A helical surface rich in alanine and glycine poses an awkward chemical problem: it offers few side chains to grip, and its nonpolar patches lie among charged and polar groups that are costly to bury without a partner. The site considered here, on an HTH merR-type domain-containing protein from Pseudonocardia asaccharolytica, was of this kind. Whether a variant is called a better or worse binder reflects only its predicted interface, and none of the structures or outcomes was checked by experiment.

Target sequence: MERLALIKTLKPLDFTLEQMRELLATVDAVRNDHEDPERTGDLLGKLAMFRAAADSRIEALRAQIQGSETLSQELKSLAASSKRRSSRRRSEDGTGSAALR

Starting binder sequence: SPFDLLIAIAEIMDRNARQAIERLRGNRRQARRAARRLARRMRRTFRFILRFLRRRVKNRRDRRRLRRIERRFRRLTRRMERAIRRLRRQ

Co-folded model of the target and the binder:
Amino acid sequence: MERLALIKTLKPLDFTLEQMRELLATVDAVRNDHEDPERTGDLLGKLAMFRAAADSRIEALRAQIQGSETLSQELKSLAASSKRRSSRRRSEDGTGSAALR
Amino acid sequence: SPFDLLIAIAEIMDRNARQAIERLRGNRRQARRAARRLARRMRRTFRFILRFLRRRVKNRRDRRRLRRIERRFRRLTRRMERAIRRLRRQ
């Protein structure tokens, strides 16, 4: 149950199954580790690597959202331009004018 | 191995950076800002991990692998710098 919830959280990060297994094992090892300074350093290094990958994926997703927002705004502008041309011709204005109020 | 993991992580970061730049090509200001943030993050993370791995190099084989990783990361960094320059319309 707890592992399934963590896997769902990790899925958008685009890790391979092997990488997810290594991350989960590293998290478990960190939680149980207080025995050896060299082992602790190795585990923290692995965590830093996985965090860097996750942060880079977050930036990629943020860019995707911003690109989609730009597209949405461009489509809105295109529709507004089309409605202005239709209003100038006056042929169908009575049926569609509510969108332009 | 920690060296294989570092290579895999570097590949993931490079792919994500390229995706971010591609997704923002229609908005050059946002794309430049995102590319700079990604470049800074990559440099900080790589410096931290390289410092960590250098302290744990035990033999000549690990040192050679570390140098190869350093060269690869420099190539990735230069690729990102070129992409940022293109967004400035040189």

The binder was a 90-residue helical miniprotein that faced the target with its first two helices. Each variant carried substitutions in the binder and was made from, and compared with, the best design so far.

## Variant 1: position 5

Leu5→Tyr was predicted to impair binding. Leu5, early in the binder's first helix, had rested against the target's Lys46, Met49 and Phe50. With tyrosine there, the binder could not be placed reliably. A rigid ring with a polar tip may fit this largely nonpolar patch less well than leucine. The substitution was dropped.

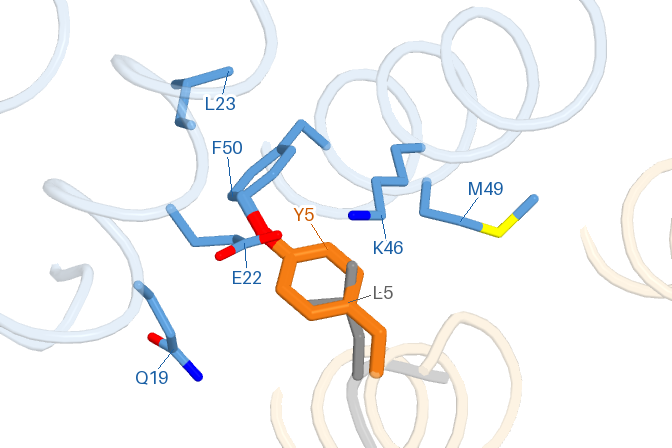
Leu5→Tyr near the target's Lys46, Met49 and Phe50, with the old side chain in gray, the new one in orange and target residues in blue. Dashes in these pictures mark polar contacts in a single prediction; only those that persist from model to model count as bonds in the text.

## Variant 2: positions 15, 41 and 53

With Arg15→Met/Arg41→Glu/Leu53→Asn, the modelled interaction got weaker. The binder's Arg15 and Arg41 had formed salt bridges with the target's Asp14 and Glu59, respectively, while its Leu53 grazed the target's Met49. No dependable pose emerged. Removing both positive charges and bringing an acid near the target's Asp55 and Glu59 plausibly hurt, but the substitutions could not be judged separately. None was kept.

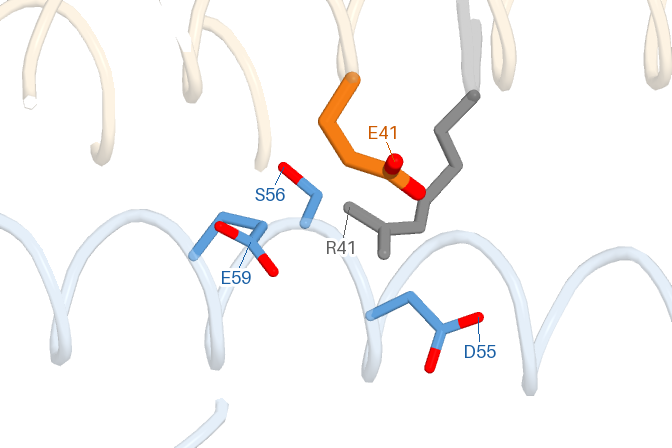
Arg41→Glu beside the target's Asp55, Ser56 and Glu59.

## Variant 3: positions 5, 53 and 58

The predicted effect of Leu5→Lys/Leu53→Glu/Lys58→Arg was negative. Both binder leucines had lain near the target's Met49, and the binder's Lys58, in a loop, had paired with the target's Glu38. The variant's placement was uncertain. Arginine preserved the loop's charge, so suspicion fell more on the charges introduced beside a nonpolar patch. The starting design remained the best so far.

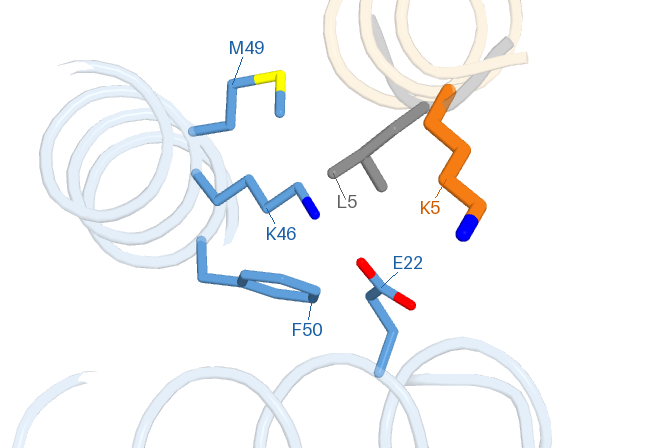
Leu5→Lys among the target's Glu22, Lys46, Met49 and Phe50.

## Variant 4: positions 23 and 37

Arg23→Asp/Arg37→Val was predicted to be deleterious. The binder's Arg23 had leaned on the target's Ala63 and Gln64, and its Arg37 had formed a salt bridge with the target's Glu59. The new contacts could not be established. Either an acid against alanine or the loss of the ion pair might have been responsible, and both substitutions were discarded.

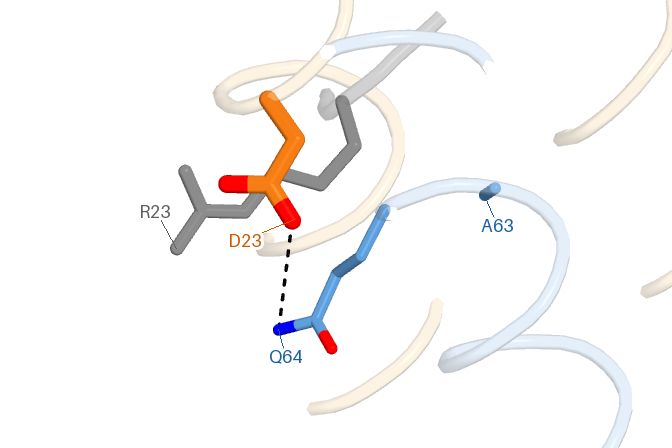
Arg23→Asp next to the target's Ala63 and Gln64.

## Variant 5: positions 16 and 49

Asn16→Leu/Ile49→Leu weakened the modelled interaction. Asn16, in the binder's first helix, had hydrogen-bonded to the target's Ser56 and nestled against Arg57 and Ala60; the binder's Ile49 had touched the target's Met49. The variant found no convincing pose. Leucine's side chain cannot hydrogen-bond, making position 16 the likelier cause, though this was not isolated. Neither substitution was retained.

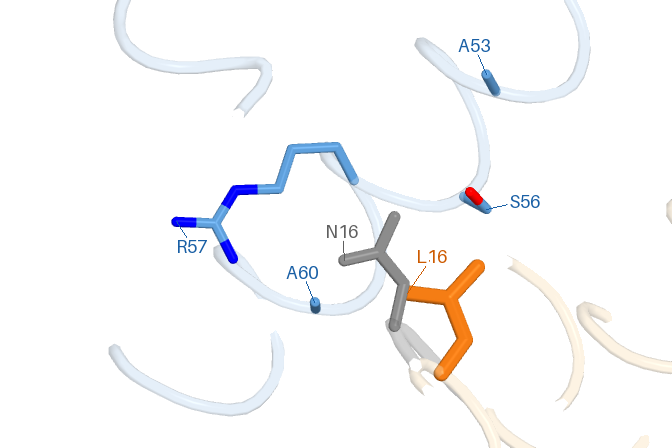
Asn16→Leu near the target's Ser56, Arg57 and Ala60, with the variant laid onto the earlier design's pose.

## Variant 6: position 23

Arg23→Ala was predicted to improve binding. Alanine reached the same target residues as arginine, Ala63 and Gln64, so no new contact explained the gain. A methyl group may supply the useful packing without the cost of confining a long, charged side chain, and alanine also favors helix formation. This became the best design so far.

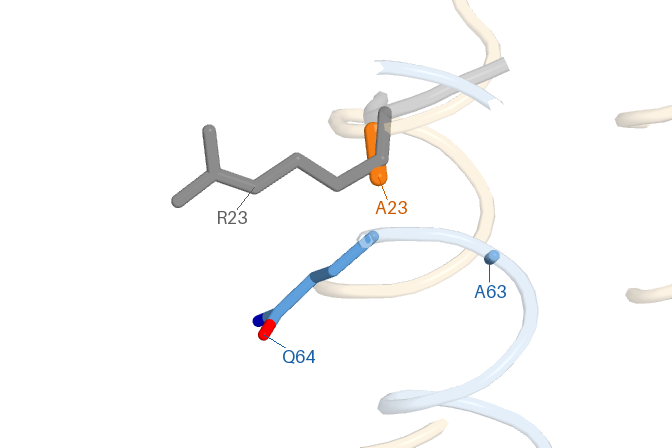
Arg23→Ala facing the target's Ala63 and Gln64.

## Variant 7: position 27

Asn27→Asp was predicted to be neutral. Neither residue at this binder loop position made lasting contact with the target, which probably left the added charge in solvent. Asparagine stayed.

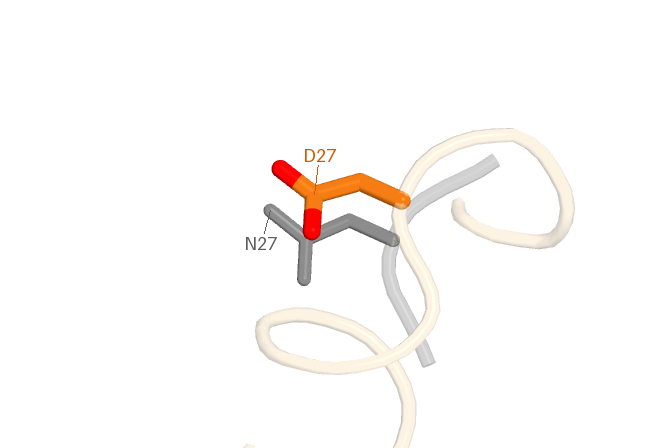
Asn27→Asp, with no target residue close enough to be drawn.

## Variant 8: positions 6, 30 and 56

Leu6→Phe/Gln30→Asp/Arg56→His left the modelled interaction about as strong as before. Phenylalanine took over leucine's contact with the target's Met49, and aspartate, like glutamine, only brushed the target's Gln66. Histidine hydrogen-bonded to the target's Asp42, which arginine had hardly reached in the best design so far. Elsewhere, the binder's Arg41 gained packing against the target's Glu59, while its Leu5 lost the target's Glu22. These small shifts may have cancelled, and the variant was set aside.

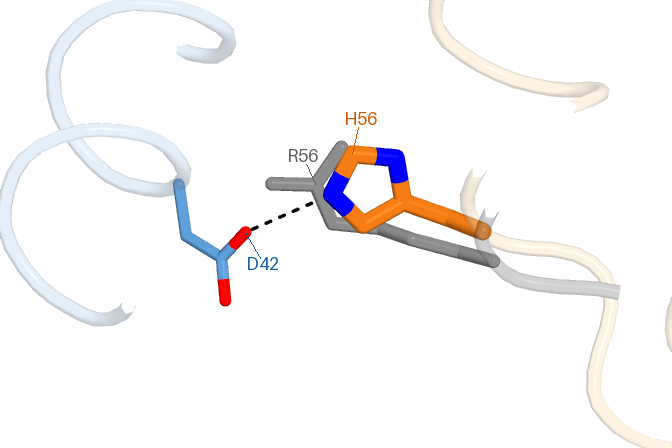
Arg56→His beside the target's Asp42, with the old binder laid onto the new pose.

## Variant 9: positions 5 and 34

For Leu5→Asp/Ala34→Asp, the predicted effect was strongly negative. The binder's Leu5 had contacted the target's Glu22, Met49 and Phe50, and its Ala34 had just reached the target's Glu59. No trustworthy pose remained. Each aspartate would have brought negative charge near a target glutamate, and the one at position 5 also removed nonpolar surface, so either could have contributed. Both were rejected.

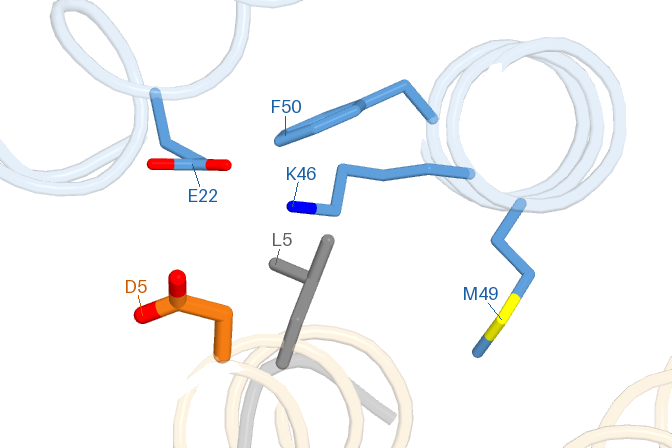
Leu5→Asp near the target's Glu22, Met49 and Phe50.

## Variant 10: positions 8 and 30

Ala8→Glu/Gln30→Phe was predicted to impair binding. Both positions nevertheless gained contacts: glutamate hydrogen-bonded to the target's Gln19, which alanine had only skimmed, and phenylalanine settled against the target's Ala63 and Gln66. The binder's Asn27 also bonded to the target's Thr70. However, the binder's Asn16, Leu24 and Arg37 lost contacts with the target's Ala60, Ala63 and Glu59, respectively, the last a salt bridge. Those losses may have outweighed the gains, and the pair was not adopted.

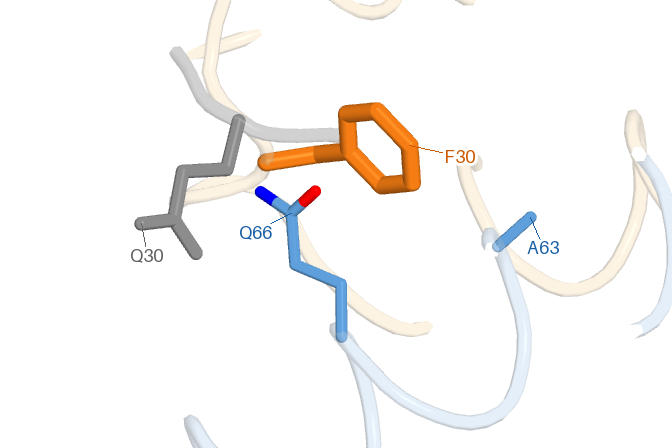
Gln30→Phe against the target's Ala63 and Gln66, with the old binder laid onto the new pose.

## Variant 11: positions 13 and 52

The modelled interaction got stronger with Met13→Val/Phe52→Tyr. Valine kept methionine's contact with the target's Ser56 but gave up the target's Ala52. In the binder's second helix, phenylalanine had only skirted the target's Gly41 and Gly45, whereas tyrosine lay against Gly45 and Met49 and hydrogen-bonded to the backbone of the target's Lys46. Glycine leaves the backbone exposed, which may suit a flat ring with a hydroxyl, although valine's share in the gain was unknown. Both substitutions were carried forward.

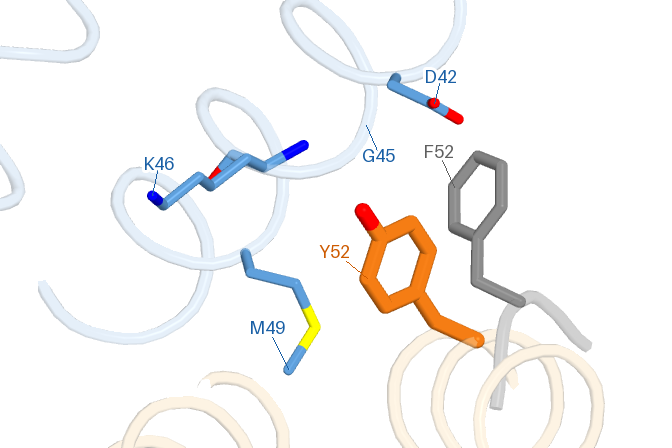
Phe52→Tyr near the target's Gly45, Lys46 and Met49, with the old binder laid onto the new pose.

## Variant 12: position 16

Asn16→Gln made the modelled interaction far weaker. Asparagine had hydrogen-bonded to the target's Ser56 and touched Arg57; with glutamine, the binder's position became unreliable. The amide was preserved and only a methylene added, which suggested that length mattered as well as chemistry. Together with the earlier leucine variant, this pointed to a snug site for a short polar group. Asparagine was retained.

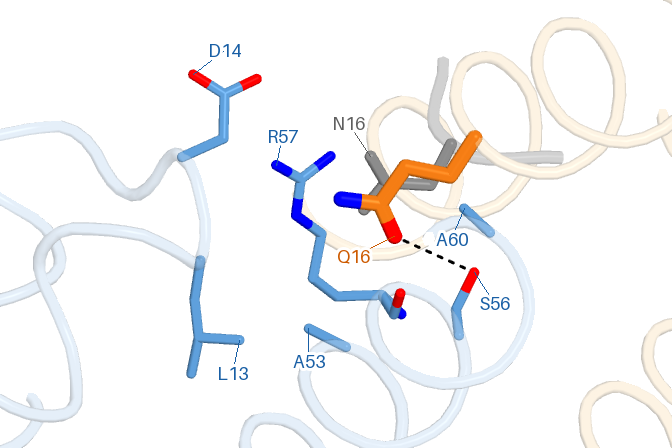
Asn16→Gln among the target's Ala53, Ser56, Arg57 and Ala60.

## Variant 13: position 31

Ala31→Val was predicted to be deleterious. Neither residue at this binder loop position touched the target consistently, so the contacts offered no explanation. A branched side chain might have disturbed the loop's shape. Alanine was kept.

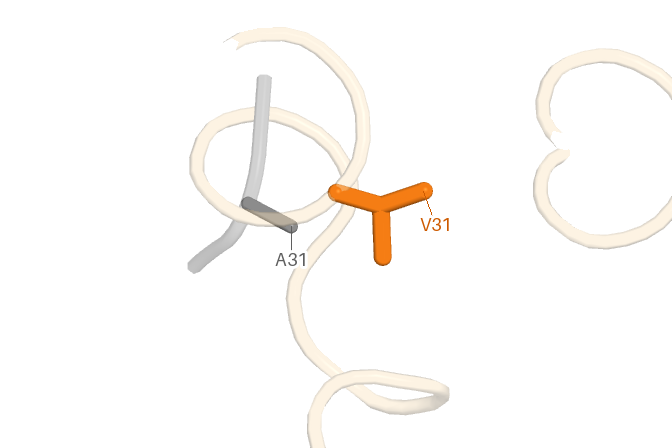
Ala31→Val, with the old binder laid onto the new pose and no target residue near enough to be drawn.

## Variant 14: positions 8, 30 and 69

Ala8→Ser/Gln30→Phe/Ile69→Leu had a positive predicted effect. Binder residue 8 now hydrogen-bonded to the target's Gln19, with backbone bonding as well. Phenylalanine covered the target's Ala63 and Gln66, where glutamine had only grazed Thr70, while position 69, in the binder's third helix, stayed clear of the target. The binder's Ile12 and Met42 also gained contacts, though its Leu5 lost the target's Phe50.

Phe30 had made the same contacts in variant 10, so they did not guarantee improvement. Serine may have suited position 8 better than glutamate, but other residues differed too. All three substitutions entered the best design so far.

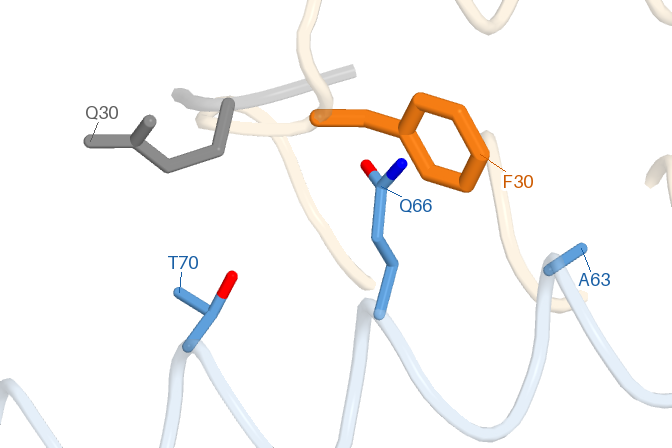
Gln30→Phe beside the target's Ala63, Gln66 and Thr70.

## Variant 15: positions 9 and 29

Ile9→Leu/Arg29→Tyr made no appreciable difference to predicted binding. Leucine preserved the contacts with the target's Met49 and Phe50 and added its Gln19. Tyrosine rested on the target's Thr70 and Glu74 but could not reproduce arginine's salt bridge with the latter. The backbone hydrogen bond between the binder's Ser8 and the target's Gln19 also disappeared. New packing apparently balanced the losses, and the pair was not kept.

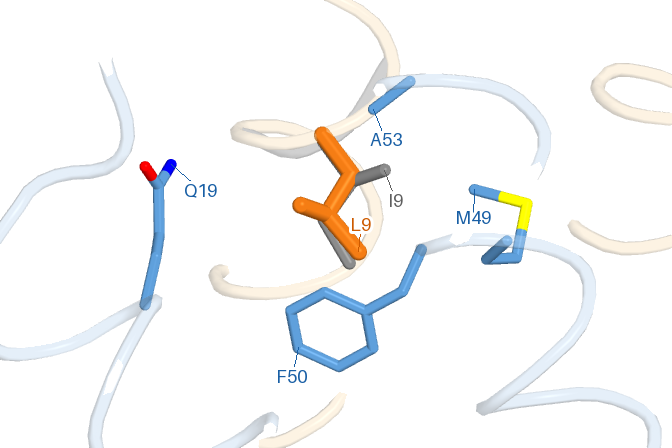
Ile9→Leu among the target's Gln19, Met49, Phe50 and Ala53.

## Variant 16: position 45

The predicted effect of Thr45→Pro was neutral. Proline sat more closely against the target's Ala52 than threonine had, while the binder's Phe48 lost contact with that same alanine. One contact seemed simply to replace another. Proline usually strains a helix, although no net penalty appeared here. Threonine remained.

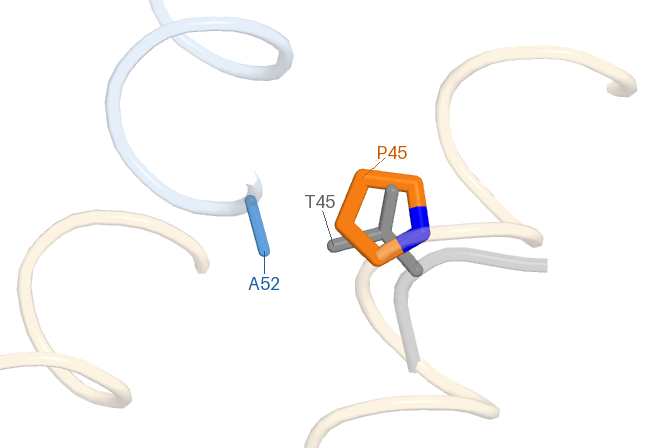
Thr45→Pro next to the target's Ala52.

## Variant 17: position 8

With Ser8→Leu, the modelled interaction got weaker. The backbone hydrogen bond to the target's Gln19 survived, but the side-chain bond vanished with the hydroxyl. Since glutamate had also bonded there in a variant predicted to bind less well, small size may have mattered along with polarity. Serine stayed.

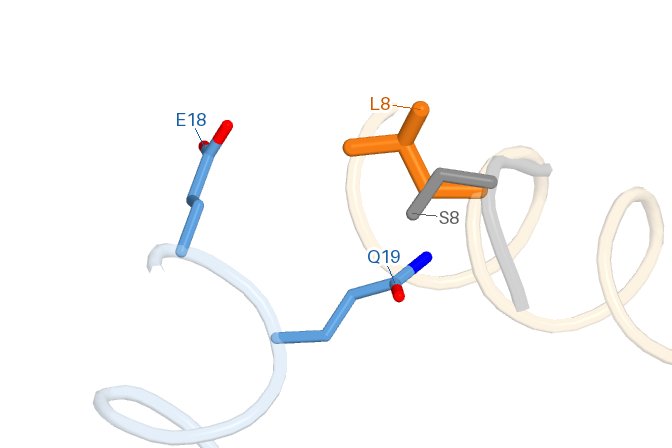
Ser8→Leu near the target's Glu18 and Gln19.

## Variant 18: positions 23, 27 and 52

Ala23→Asn/Asn27→Gly/Tyr52→Phe was predicted to impair binding. The new asparagine kept the contacts with the target's Ala63 and Gln64 and added a hydrogen bond to the backbone of Ala60. However, the binder's Asn27 had by now come to touch the target's Gly67 and hydrogen-bond to Thr70, and glycine did neither. Phenylalanine still lay on the target's Gly45 and Met49 but lacked tyrosine's bond to the Lys46 backbone. The lost hydrogen bonds offered a plausible explanation, without singling out one substitution. None was carried forward.

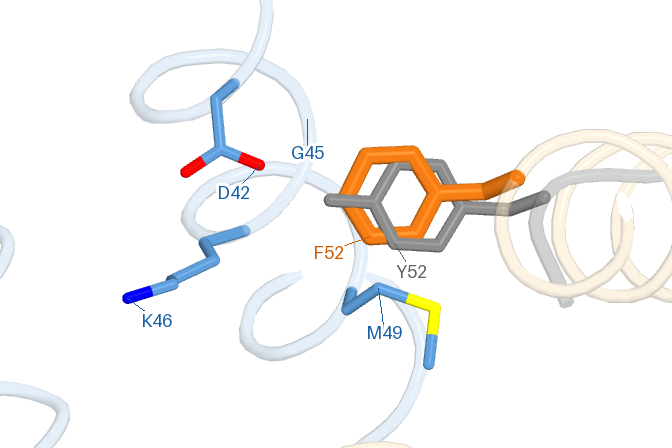
Tyr52→Phe against the target's Gly45, Lys46 and Met49.

## Variant 19: position 48

Phe48→Thr was predicted to be beneficial. Threonine, in the binder's second helix, kept the contacts with the target's Ala48 and Ala52 and gave up Met49. The binder's Leu5, Leu38 and Thr45 gained contacts with the target's Glu18, Ala63 and Ala52, respectively, while some others lapsed. The smaller side chain may have let the helices settle together more comfortably. The substitution was kept.

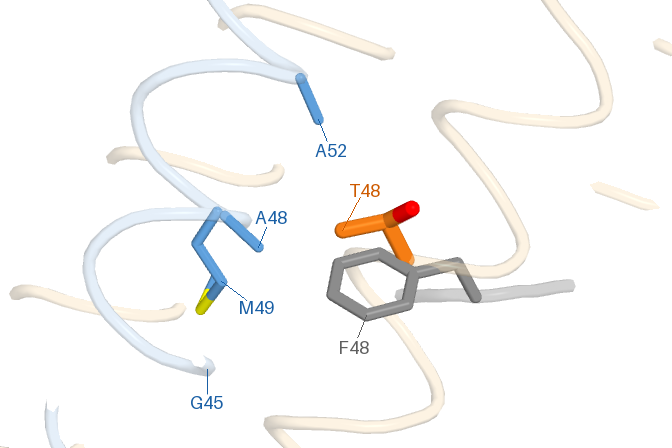
Phe48→Thr facing the target's Ala48, Met49 and Ala52.

## What the predictions favored

Variant 19 was the best design overall, with a confidently modelled interface and far better predicted binding than the start. It carried Ala8→Ser/Met13→Val/Arg23→Ala/Gln30→Phe/Phe48→Thr/Phe52→Tyr/Ile69→Leu.

Final binder sequence: SPFDLLISIAEIVDRNARQAIEALRGNRRFARRAARRLARRMRRTFRTILRYLRRRVKNRRDRRRLRRLERRFRRLTRRMERAIRRLRRQ

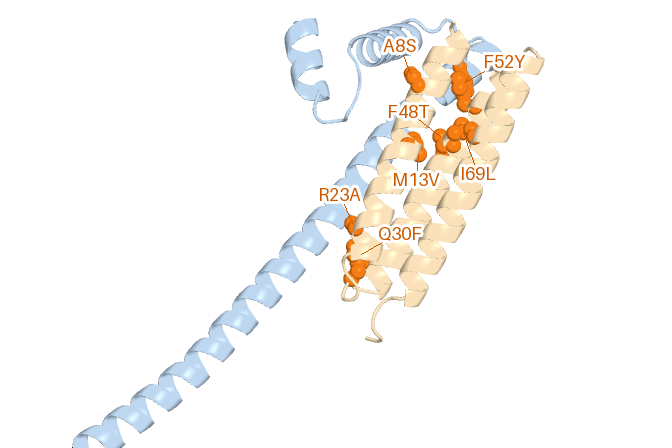
The whole final complex, with the target in pale blue, the binder in pale orange and the side chains that differ from the start as orange spheres.

The predictions favored aliphatic side chains at binder positions 5 and 9, around the target's Glu22, Met49 and Phe50. They favored short polar groups at binder positions 8 and 16: serine for the target's Gln19 and, especially, asparagine for its Ser56. Against the target's alanines, the binder's small Ala23 and Thr48 each did better than the bulky original. The binder's Tyr52 over the target's Gly45, its Phe30 over Ala63 and Gln66, and its arginines paired with the target's Asp14, Asp42, Glu59 and Glu74 completed the main contacts, though their individual worth was never isolated.

The predictions argued against tyrosine or a charge at binder position 5, a longer or nonpolar residue at 16, leucine at 8 and valine at 31, and, more tentatively, against acids facing the target's glutamates. On this shallow surface, they favored side chains of the proper size over simply adding contacts.